Side-chain changes in a minibinder against a DUF4280 protein

The target is a DUF4280 domain-containing protein from Planctomycetes bacterium Pan216.

Target sequence: MGKPIVVEGAKCACNQEEKSTQKPLKVTSQNVETINDKTVATIMDCIPIANVPSFGTCKILTLQANGAKIPCVPVAAGTWSKGSKMYAINGQPALLESDKLRCAIGGTITVKMNPDNKNVVSD

Starting binder: DNSMDPIKLKDKDGNVLIENIFDGDKLEFKVSKNLSKYDVPKKYIKQMEDIVKEYDKLPKTPKTRELIFKKIIAVRKKIRKAALGQ

Predicted starting complex, target first:
Amino acid sequence: MGKPIVVEGAKCACNQEEKSTQKPLKVTSQNVETINDKTVATIMDCIPIANVPSFGTCKILTLQANGAKIPCVPVAAGTWSKGSKMYAINGQPALLESDKLRCAIGGTITVKMNPDNKNVVSD
Amino acid sequence: DNSMDPIKLKDKDGNVLIENIFDGDKLEFKVSKNLSKYDVPKKYIKQMEDIVKEYDKLPKTPKTRELIFKKIIAVRKKIRKAALGQ
Repeated sequence: MGKPIVVEGAKCACNQEEKSTQKPLKVTSQNVETINDKTVATIMDCIPIANVPSFGTCKILTLQANGAKIPCVPVAAGTWSKGSKMYAINGQPALLESDKLRCAIGGTITVKMNPDNKNVVSD
Repeated sequence: DNSMDPIKLKDKDGNVLIENIFDGDKLEFKVSKNLSKYDVPKKYIKQMEDIVKEYDKLPKTPKTRELIFKKIIAVRKKIRKAALGQ
């Protein structure tokens, strides 16, 4: 069973954020393919700040700082996992709602909302 | 569950070139006049039209929709590369 393709307007979260929030994923990897007039994200939309936001207080960094509250410093450990097996734009697999991005600090970033595409799915 | 949202290919100026639309159990393919600005072999347009006809005759199951989507994406890649080099 396929999962929806992620488009601009989607929000992501980090599982290590102390008080979980959902923040926008920015899409910069391509600008020619759209679903519902929103640009299709790819697994290459994994660049800190340019694509992936700084989340709030990071539990891992806060523990390392002996409890001093330290905000997220996003450090991608590679690209988003997997991507679409069949839909790639300029060699970049389209991002699926089920894909995950590892943070080198130890967190996992996931897509929580993708309101502008519920129906175009891929595996 | 059913796509009402077009999957559009646009050029760098934002002009729509082609659209694929899953509307319930129906698949549509639309070609914009803007595509004529680019040297896209007509065989790719025919291939896409054939996929639409193929889907009309198939059972409307998740597996069939996935297979047809794969075919659509493969032809869209050829059109996108011919028009835009991407």

Every structure and every effect on binding described here comes from computer prediction, and none has been measured.

What happens when the binder takes Lys8Gln/Lys10Met? Both lysines lie in its first strand, make backbone hydrogen bonds to the target's Thr34 and Val32 respectively, and form salt bridges with its Asp37. Lys10 also rests against Thr34. Predicted binding is reduced, so the starting binder remains the best design so far. The backbone bonds survive and Gln8 adds a hydrogen bond to Thr34, but neither new residue is charged. Leaving Asp37 without a positive partner is the likely cost.

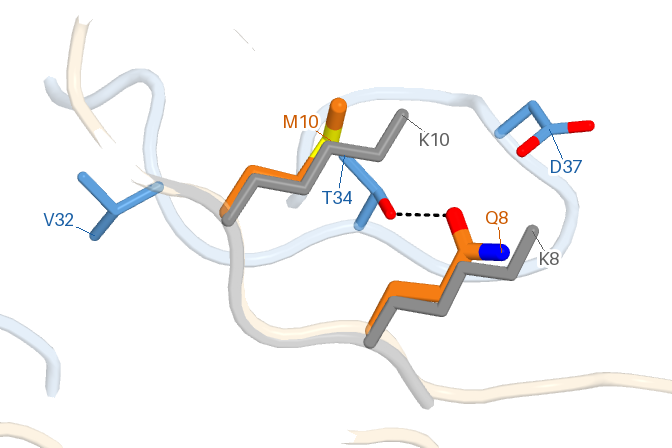
Lys8Gln/Lys10Met beside the target's Val32, Thr34 and Asp37, with old side chains in gray, new ones in orange and target residues in blue. Throughout, dashed lines are the polar contacts of just the one model drawn; a bond that most other predictions lack is treated as absent in the text.

How does Lys8Ser/Phe69Tyr fare? Lys8 pairs with the target's Asp37, while Phe69, in the binder's third helix, lies against the target's Met86, Val120 and Ser122. The pair is predicted to diminish binding and is dropped. Ser8 keeps the backbone bond without the salt bridge, and Tyr69 touches Val120 and Val121 instead. Either the missing charge or a hydroxyl in largely nonpolar surroundings could be responsible.

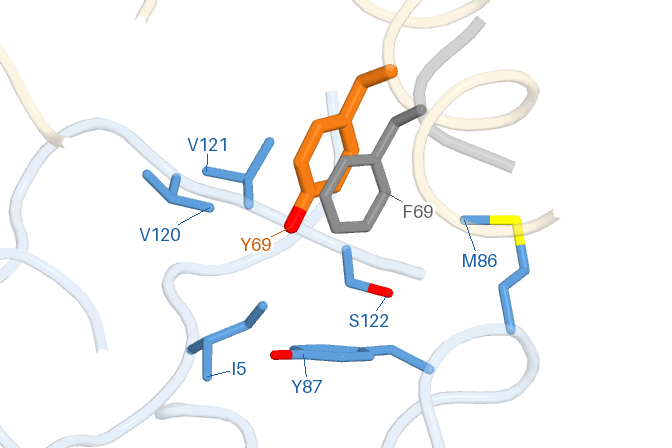
Phe69Tyr among the target's Ile5, Met86, Tyr87, Val120, Val121 and Ser122.

What about Thr64Val, at a spot in the third helix with no lasting contact to the target? Predicted binding is essentially unchanged, and the threonine stays. Valine does not engage the target either. The binder's Pro6 now leans on the target's Asn36, to no evident benefit.

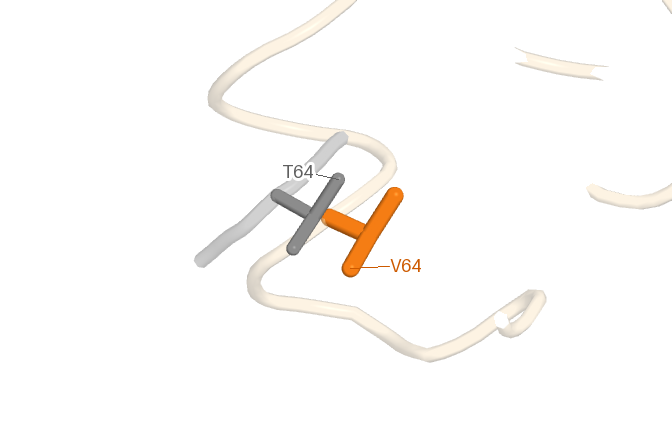
Thr64Val, with no target residue near enough to show.

What does Lys8Pro/Lys70Ile do? Lys8 bonds to the target's Thr34 backbone and pairs with Asp37, and Lys70, in the third helix, touches the target's Met86. This variant is far less likely to bind, by the model, and is set aside. It cannot be placed reliably on the target. Proline lacks a backbone NH and fits strands poorly, so it may disrupt the strand pairing, though Ile70 could share the blame.

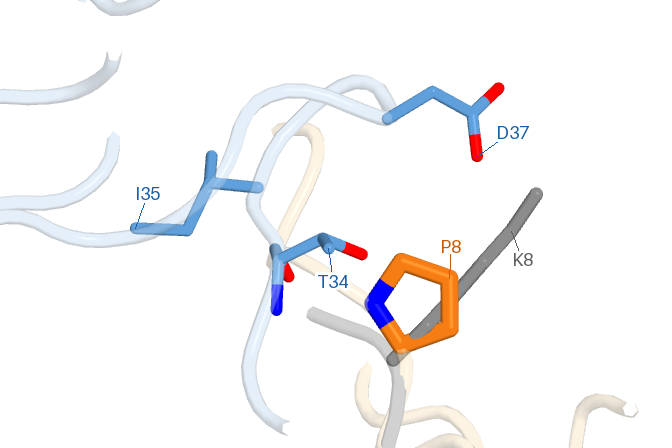
Lys8Pro laid onto the earlier design's pose, near the target's Thr34, Ile35 and Asp37.

How does the binder respond to Asp1Gln, at a terminal residue that only grazes the target's Asn119? Predicted binding stays about level, so Asp1 is retained. Glutamine brushes Asn119 just as lightly, which suggests that the charge here matters little.

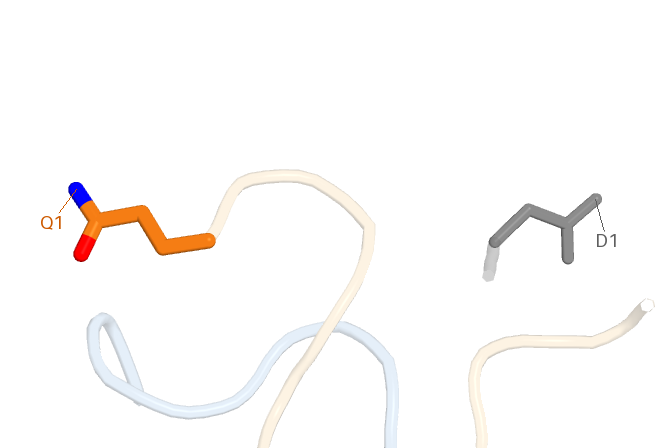
Asp1Gln, with the old binder laid onto the new pose and no target residue close enough to draw.

What follows from Asn2Thr/Arg80Phe? Asn2 hardly meets the target's Asn119. Arg80, in the third helix, lies against the target's Glu33 and Ile89, forms a salt bridge with Glu33 and donates a hydrogen bond to the Ala88 backbone. Predicted binding is much weaker, no dependable pose emerges, and neither change is kept. Phenylalanine can supply neither the charge nor the hydrogen bond, making it the likelier culprit, although this round does not separate the two changes.

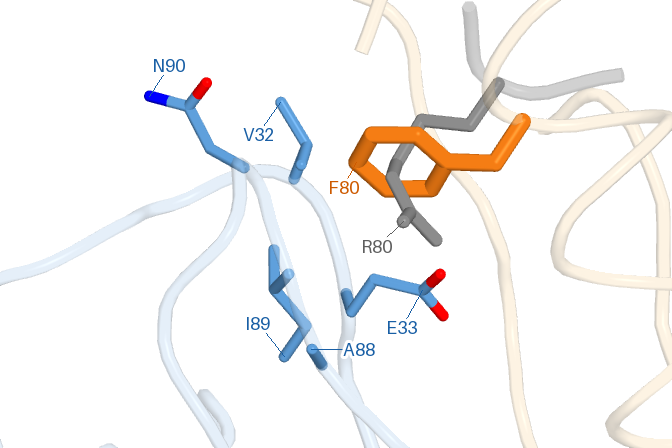
Arg80Phe beside the target's Val32, Glu33, Ala88, Ile89 and Asn90.

Where does Leu9Met/Phe69Tyr lead? Leu9, in the first strand, sits against the target's Val32 and Glu33, and Phe69 against its Met86, Val120 and Ser122. The result is expected to be a much weaker binder and is discarded. Met9 touches only Glu33, and Tyr69 only Val120. Packing thins in both the strand and the helix, and either loss may contribute.

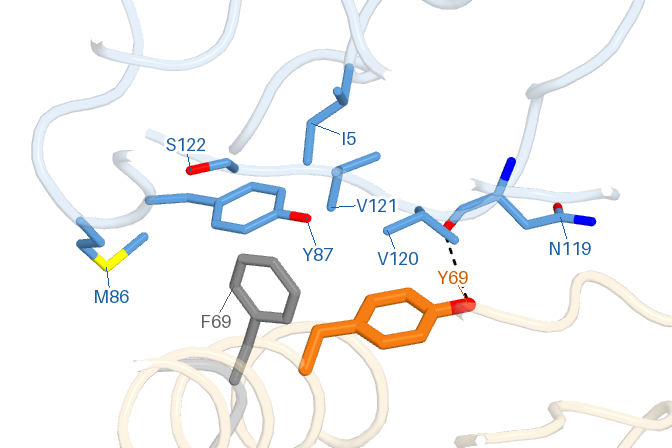
Phe69Tyr with the target's Ile5, Met86, Tyr87 and Asn119 through Ser122.

What should we expect of Ile73Gln/Leu84Ala? Both belong to the third helix, where Ile73 meets the target's Tyr87 and Leu84 its Val32. Together they are predicted to diminish binding sharply, and the starting binder stands. The variant has no trustworthy pose to inspect. One change makes a greasy side chain polar and the other shortens one, so lost hydrophobic packing is a plausible explanation.

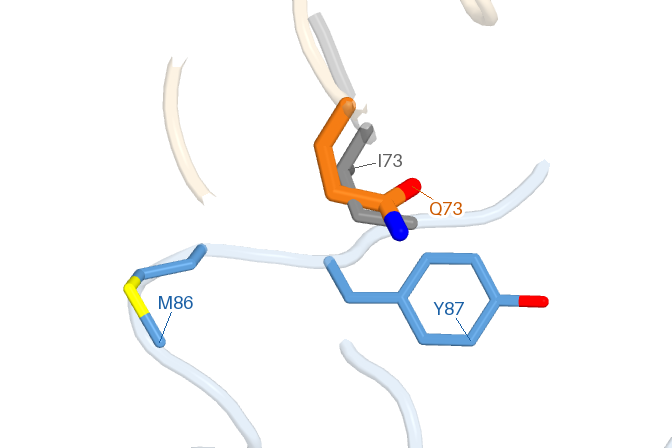
Ile73Gln next to the target's Met86 and Tyr87.

And what of Asp1His/Lys8Arg? Asp1 skims the target's Asn119, while Lys8 holds the Thr34 backbone and the Asp37 salt bridge. Predicted binding is about the same, and the pair is not adopted. His1 makes no persistent contact, but Arg8 reproduces what the lysine did. Since the variants with a neutral residue at position 8 all fared worse, positive charge may be what counts, though each carried another change.

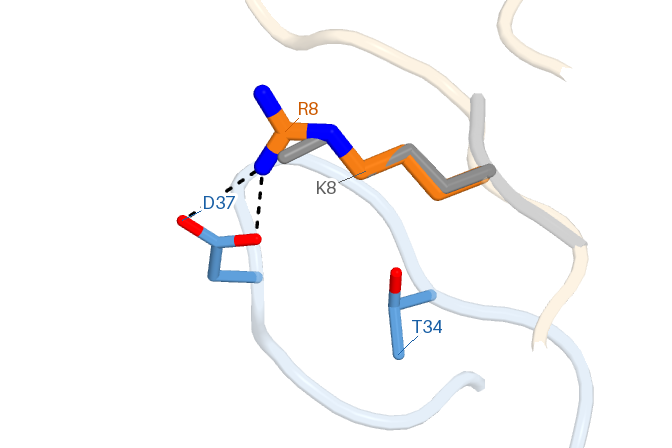
Lys8Arg beside the target's Thr34 and Asp37.

How does Leu9Val/Phe69Tyr turn out? Leu9 covers the target's Val32 and Glu33, and Phe69 its Met86, Val120 and Ser122. Predicted binding is greatly reduced, with no credible placement on the target, so both original residues stay. Valine suits strands but is shorter than leucine and may not reach Val32. Its effect cannot be disentangled from the tyrosine's.

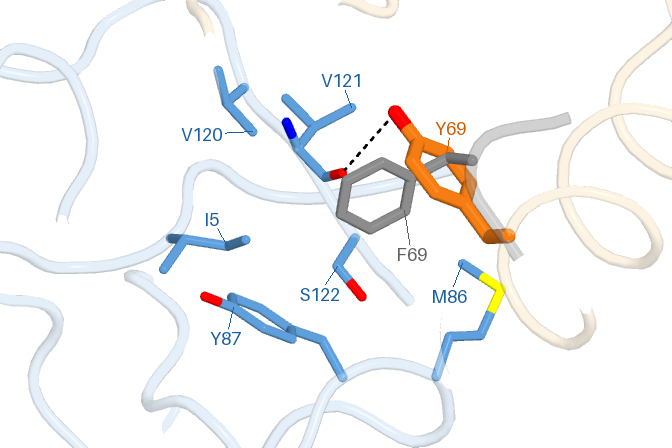
Phe69Tyr near the target's Ile5, Met86, Tyr87, Val120, Val121 and Ser122.

What comes of Phe69Tyr/Gln86Asn? Phe69 has the same neighbors as before. The binder's Gln86, at the end of its chain, rests on the target's Val32 and makes a backbone hydrogen bond with Asn90. By the model, this variant is much less likely to bind, and it goes no further. Tyr69 touches only Val120, and Asn86 stays with Asn90 but leaves Val32. The binder's Lys10 also loses Thr34 and Asp37, while its Lys70 gains a salt bridge to the target's Asp123. Every design carrying Tyr69 has fared worse, which casts suspicion on the hydroxyl without isolating it.

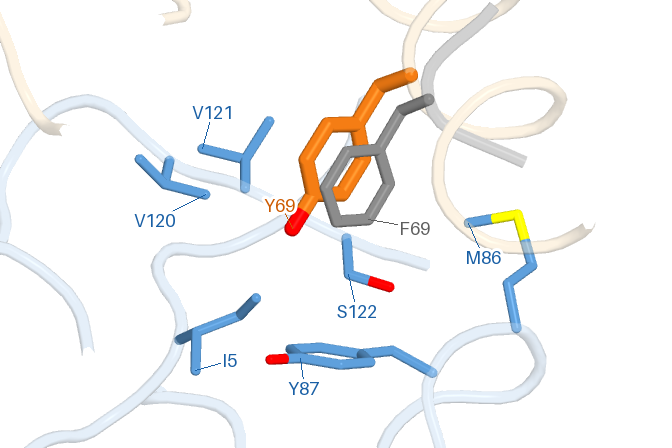
Phe69Tyr and the surrounding target residues Ile5, Met86, Tyr87, Val120, Val121 and Ser122.

What is the effect of Leu9Ile/Gln86Ser? Both original residues touch the target's Val32, with Leu9 also meeting Glu33 and Gln86 bonding to the Asn90 backbone. Predicted binding is far weaker, and the changes are left behind. Ile9 retains only Glu33, and Ser86 scarcely reaches Asn90. Both have let go of Val32, as Met9 and Asn86 did, so covering that valine probably matters and seems to depend on side-chain shape and reach.

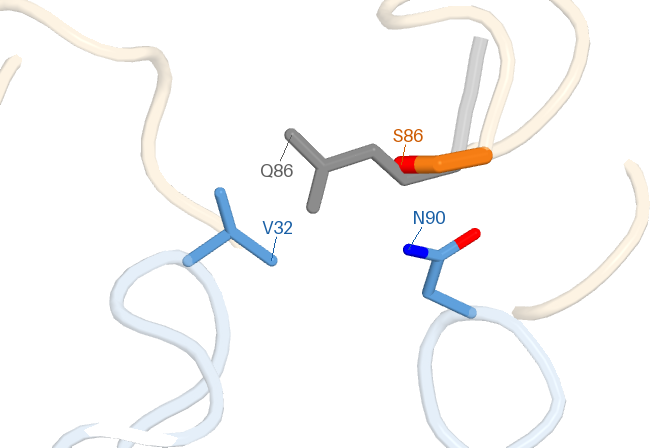
Gln86Ser beside the target's Val32 and Asn90.

What happens with Leu67Lys/Ile73Val, both in the third helix? Leu67 has no regular partner on the target, and Ile73 lies against Tyr87. The pair is predicted to boost binding, and this becomes the best design so far. Lys67 stays clear of the target, Val73 touches both Met86 and Tyr87, and the binder's Phe69 now meets Tyr87 too. A smaller side chain that is still nonpolar may let the helix settle more snugly, though an indirect contribution from Lys67 cannot be excluded.

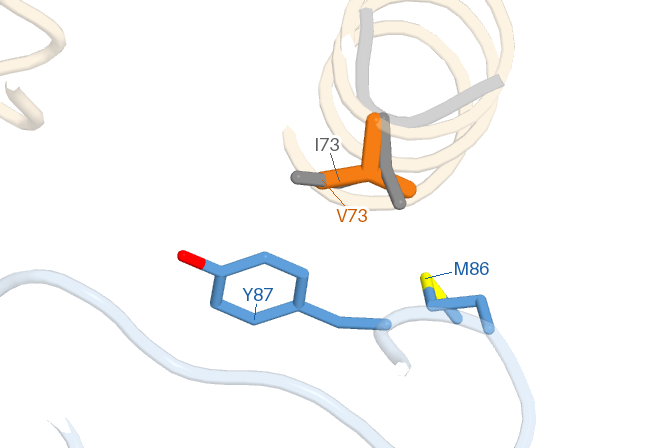
Ile73Val next to the target's Met86 and Tyr87.

On this new background, what does Arg80Met do alone? The arginine engages the target's Glu33, Ile89 and Ala88 backbone. The variant is expected to be a far weaker binder, so Arg80 stays. Methionine still lies against Glu33, but the salt bridge, the hydrogen bond and the Ile89 contact are gone. A long, flexible side chain is apparently insufficient without arginine's charged, hydrogen-bonding tip.

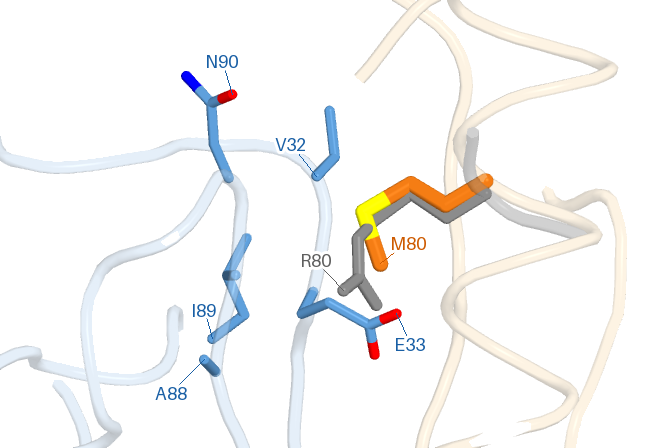
Arg80Met among the target's Val32, Glu33, Ala88, Ile89 and Asn90.

How about Arg80Asp/Gln86Tyr? Arg80 has those same partners, and Gln86 now rests on both Val32 and Asn90 of the target while keeping its backbone bond. Predicted binding drops steeply, the pose becomes uncertain, and the pair is rejected. Aspartate would put a negative charge near Glu33, where removing the arginine was already costly. That could account for the result, so we learn little about Tyr86.

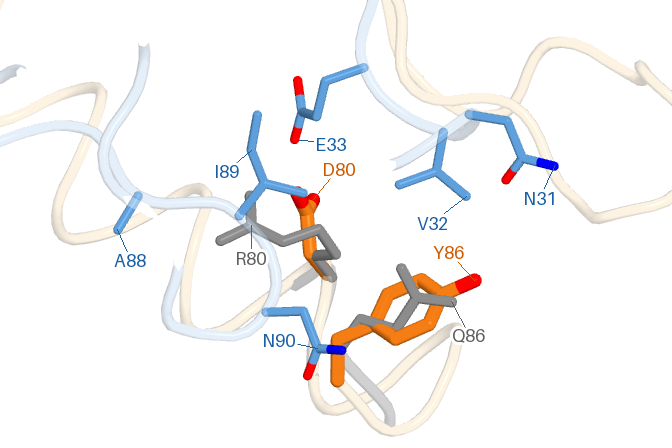
Arg80Asp/Gln86Tyr laid onto the earlier design's pose, near the target's Asn31, Val32, Glu33, Ala88, Ile89 and Asn90.

What does Pro6Lys bring? The proline, in the first strand, makes a backbone hydrogen bond with the target's Asn36. Predicted binding is improved, and the change is carried forward. Lys6 keeps that bond and adds another from its backbone to Asn36. The binder's Asp5 now meets Val120 and its Glu66 meets Val121, while Lys10 slips off Thr34 and Phe69 off Met86. The gain plausibly comes from the backbone NH that proline lacked, more than from lysine's charge.

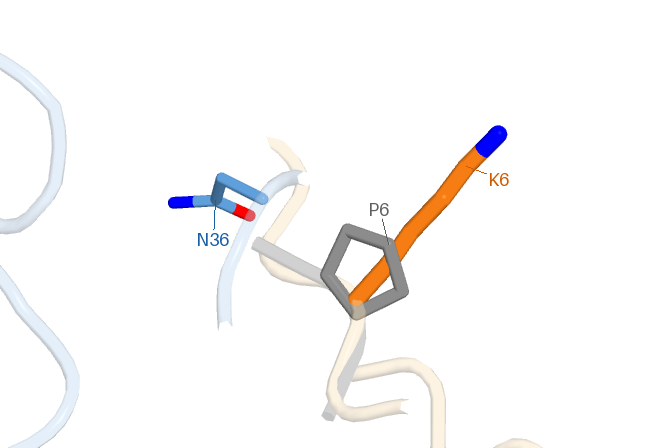
Pro6Lys beside the target's Asn36.

The best design overall carries Pro6Lys/Leu67Lys/Ile73Val. Its predicted binding is much stronger than that of the starting binder, and its interface is modelled with confidence.

Final binder: DNSMDKIKLKDKDGNVLIENIFDGDKLEFKVSKNLSKYDVPKKYIKQMEDIVKEYDKLPKTPKTREKIFKKIVAVRKKIRKAALGQ

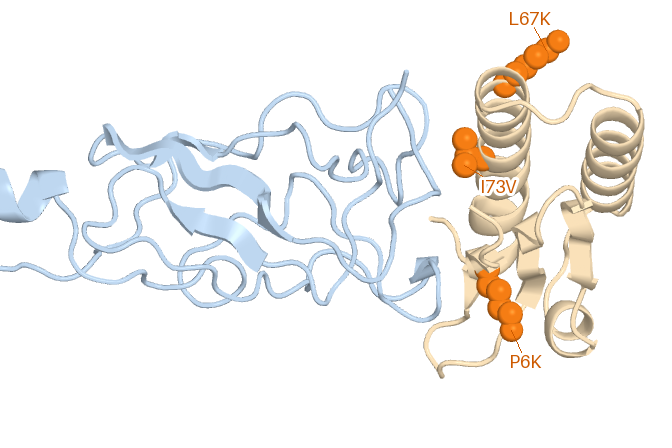
The whole final complex, with the target in pale blue, the binder in pale orange and side chains that differ from the start as orange spheres.

So what does this target want? The predictions favor a binder strand whose positions 6, 8 and 10 make backbone bonds with the target's Asn36, Thr34 and Val32, without proline at 6 or 8. They favor lysine or arginine at 8 to meet Asp37, whereas the salt bridge from Lys10 is absent in the final design. Between these positions, the binder's Ile7 rests on Ile35 and Val120, and its Leu9 joins Leu84 and Gln86 in covering Val32.

Along the helix, the predictions favor Phe69 and a compact nonpolar residue such as Val73 against the target patch formed by Ile5, Met86, Tyr87 and Val120. The clearest preference is for Arg80, which shares the target's Glu33 with the binder's Arg76 and bonds to the Ala88 backbone. Binder positions 1 and 64 appear tolerant. Neutral or acidic residues at 80 are best avoided and, on the less direct evidence of paired changes, so are tyrosine at 69, glutamine at 73, replacements for Leu9 and shorter side chains at 84 or 86.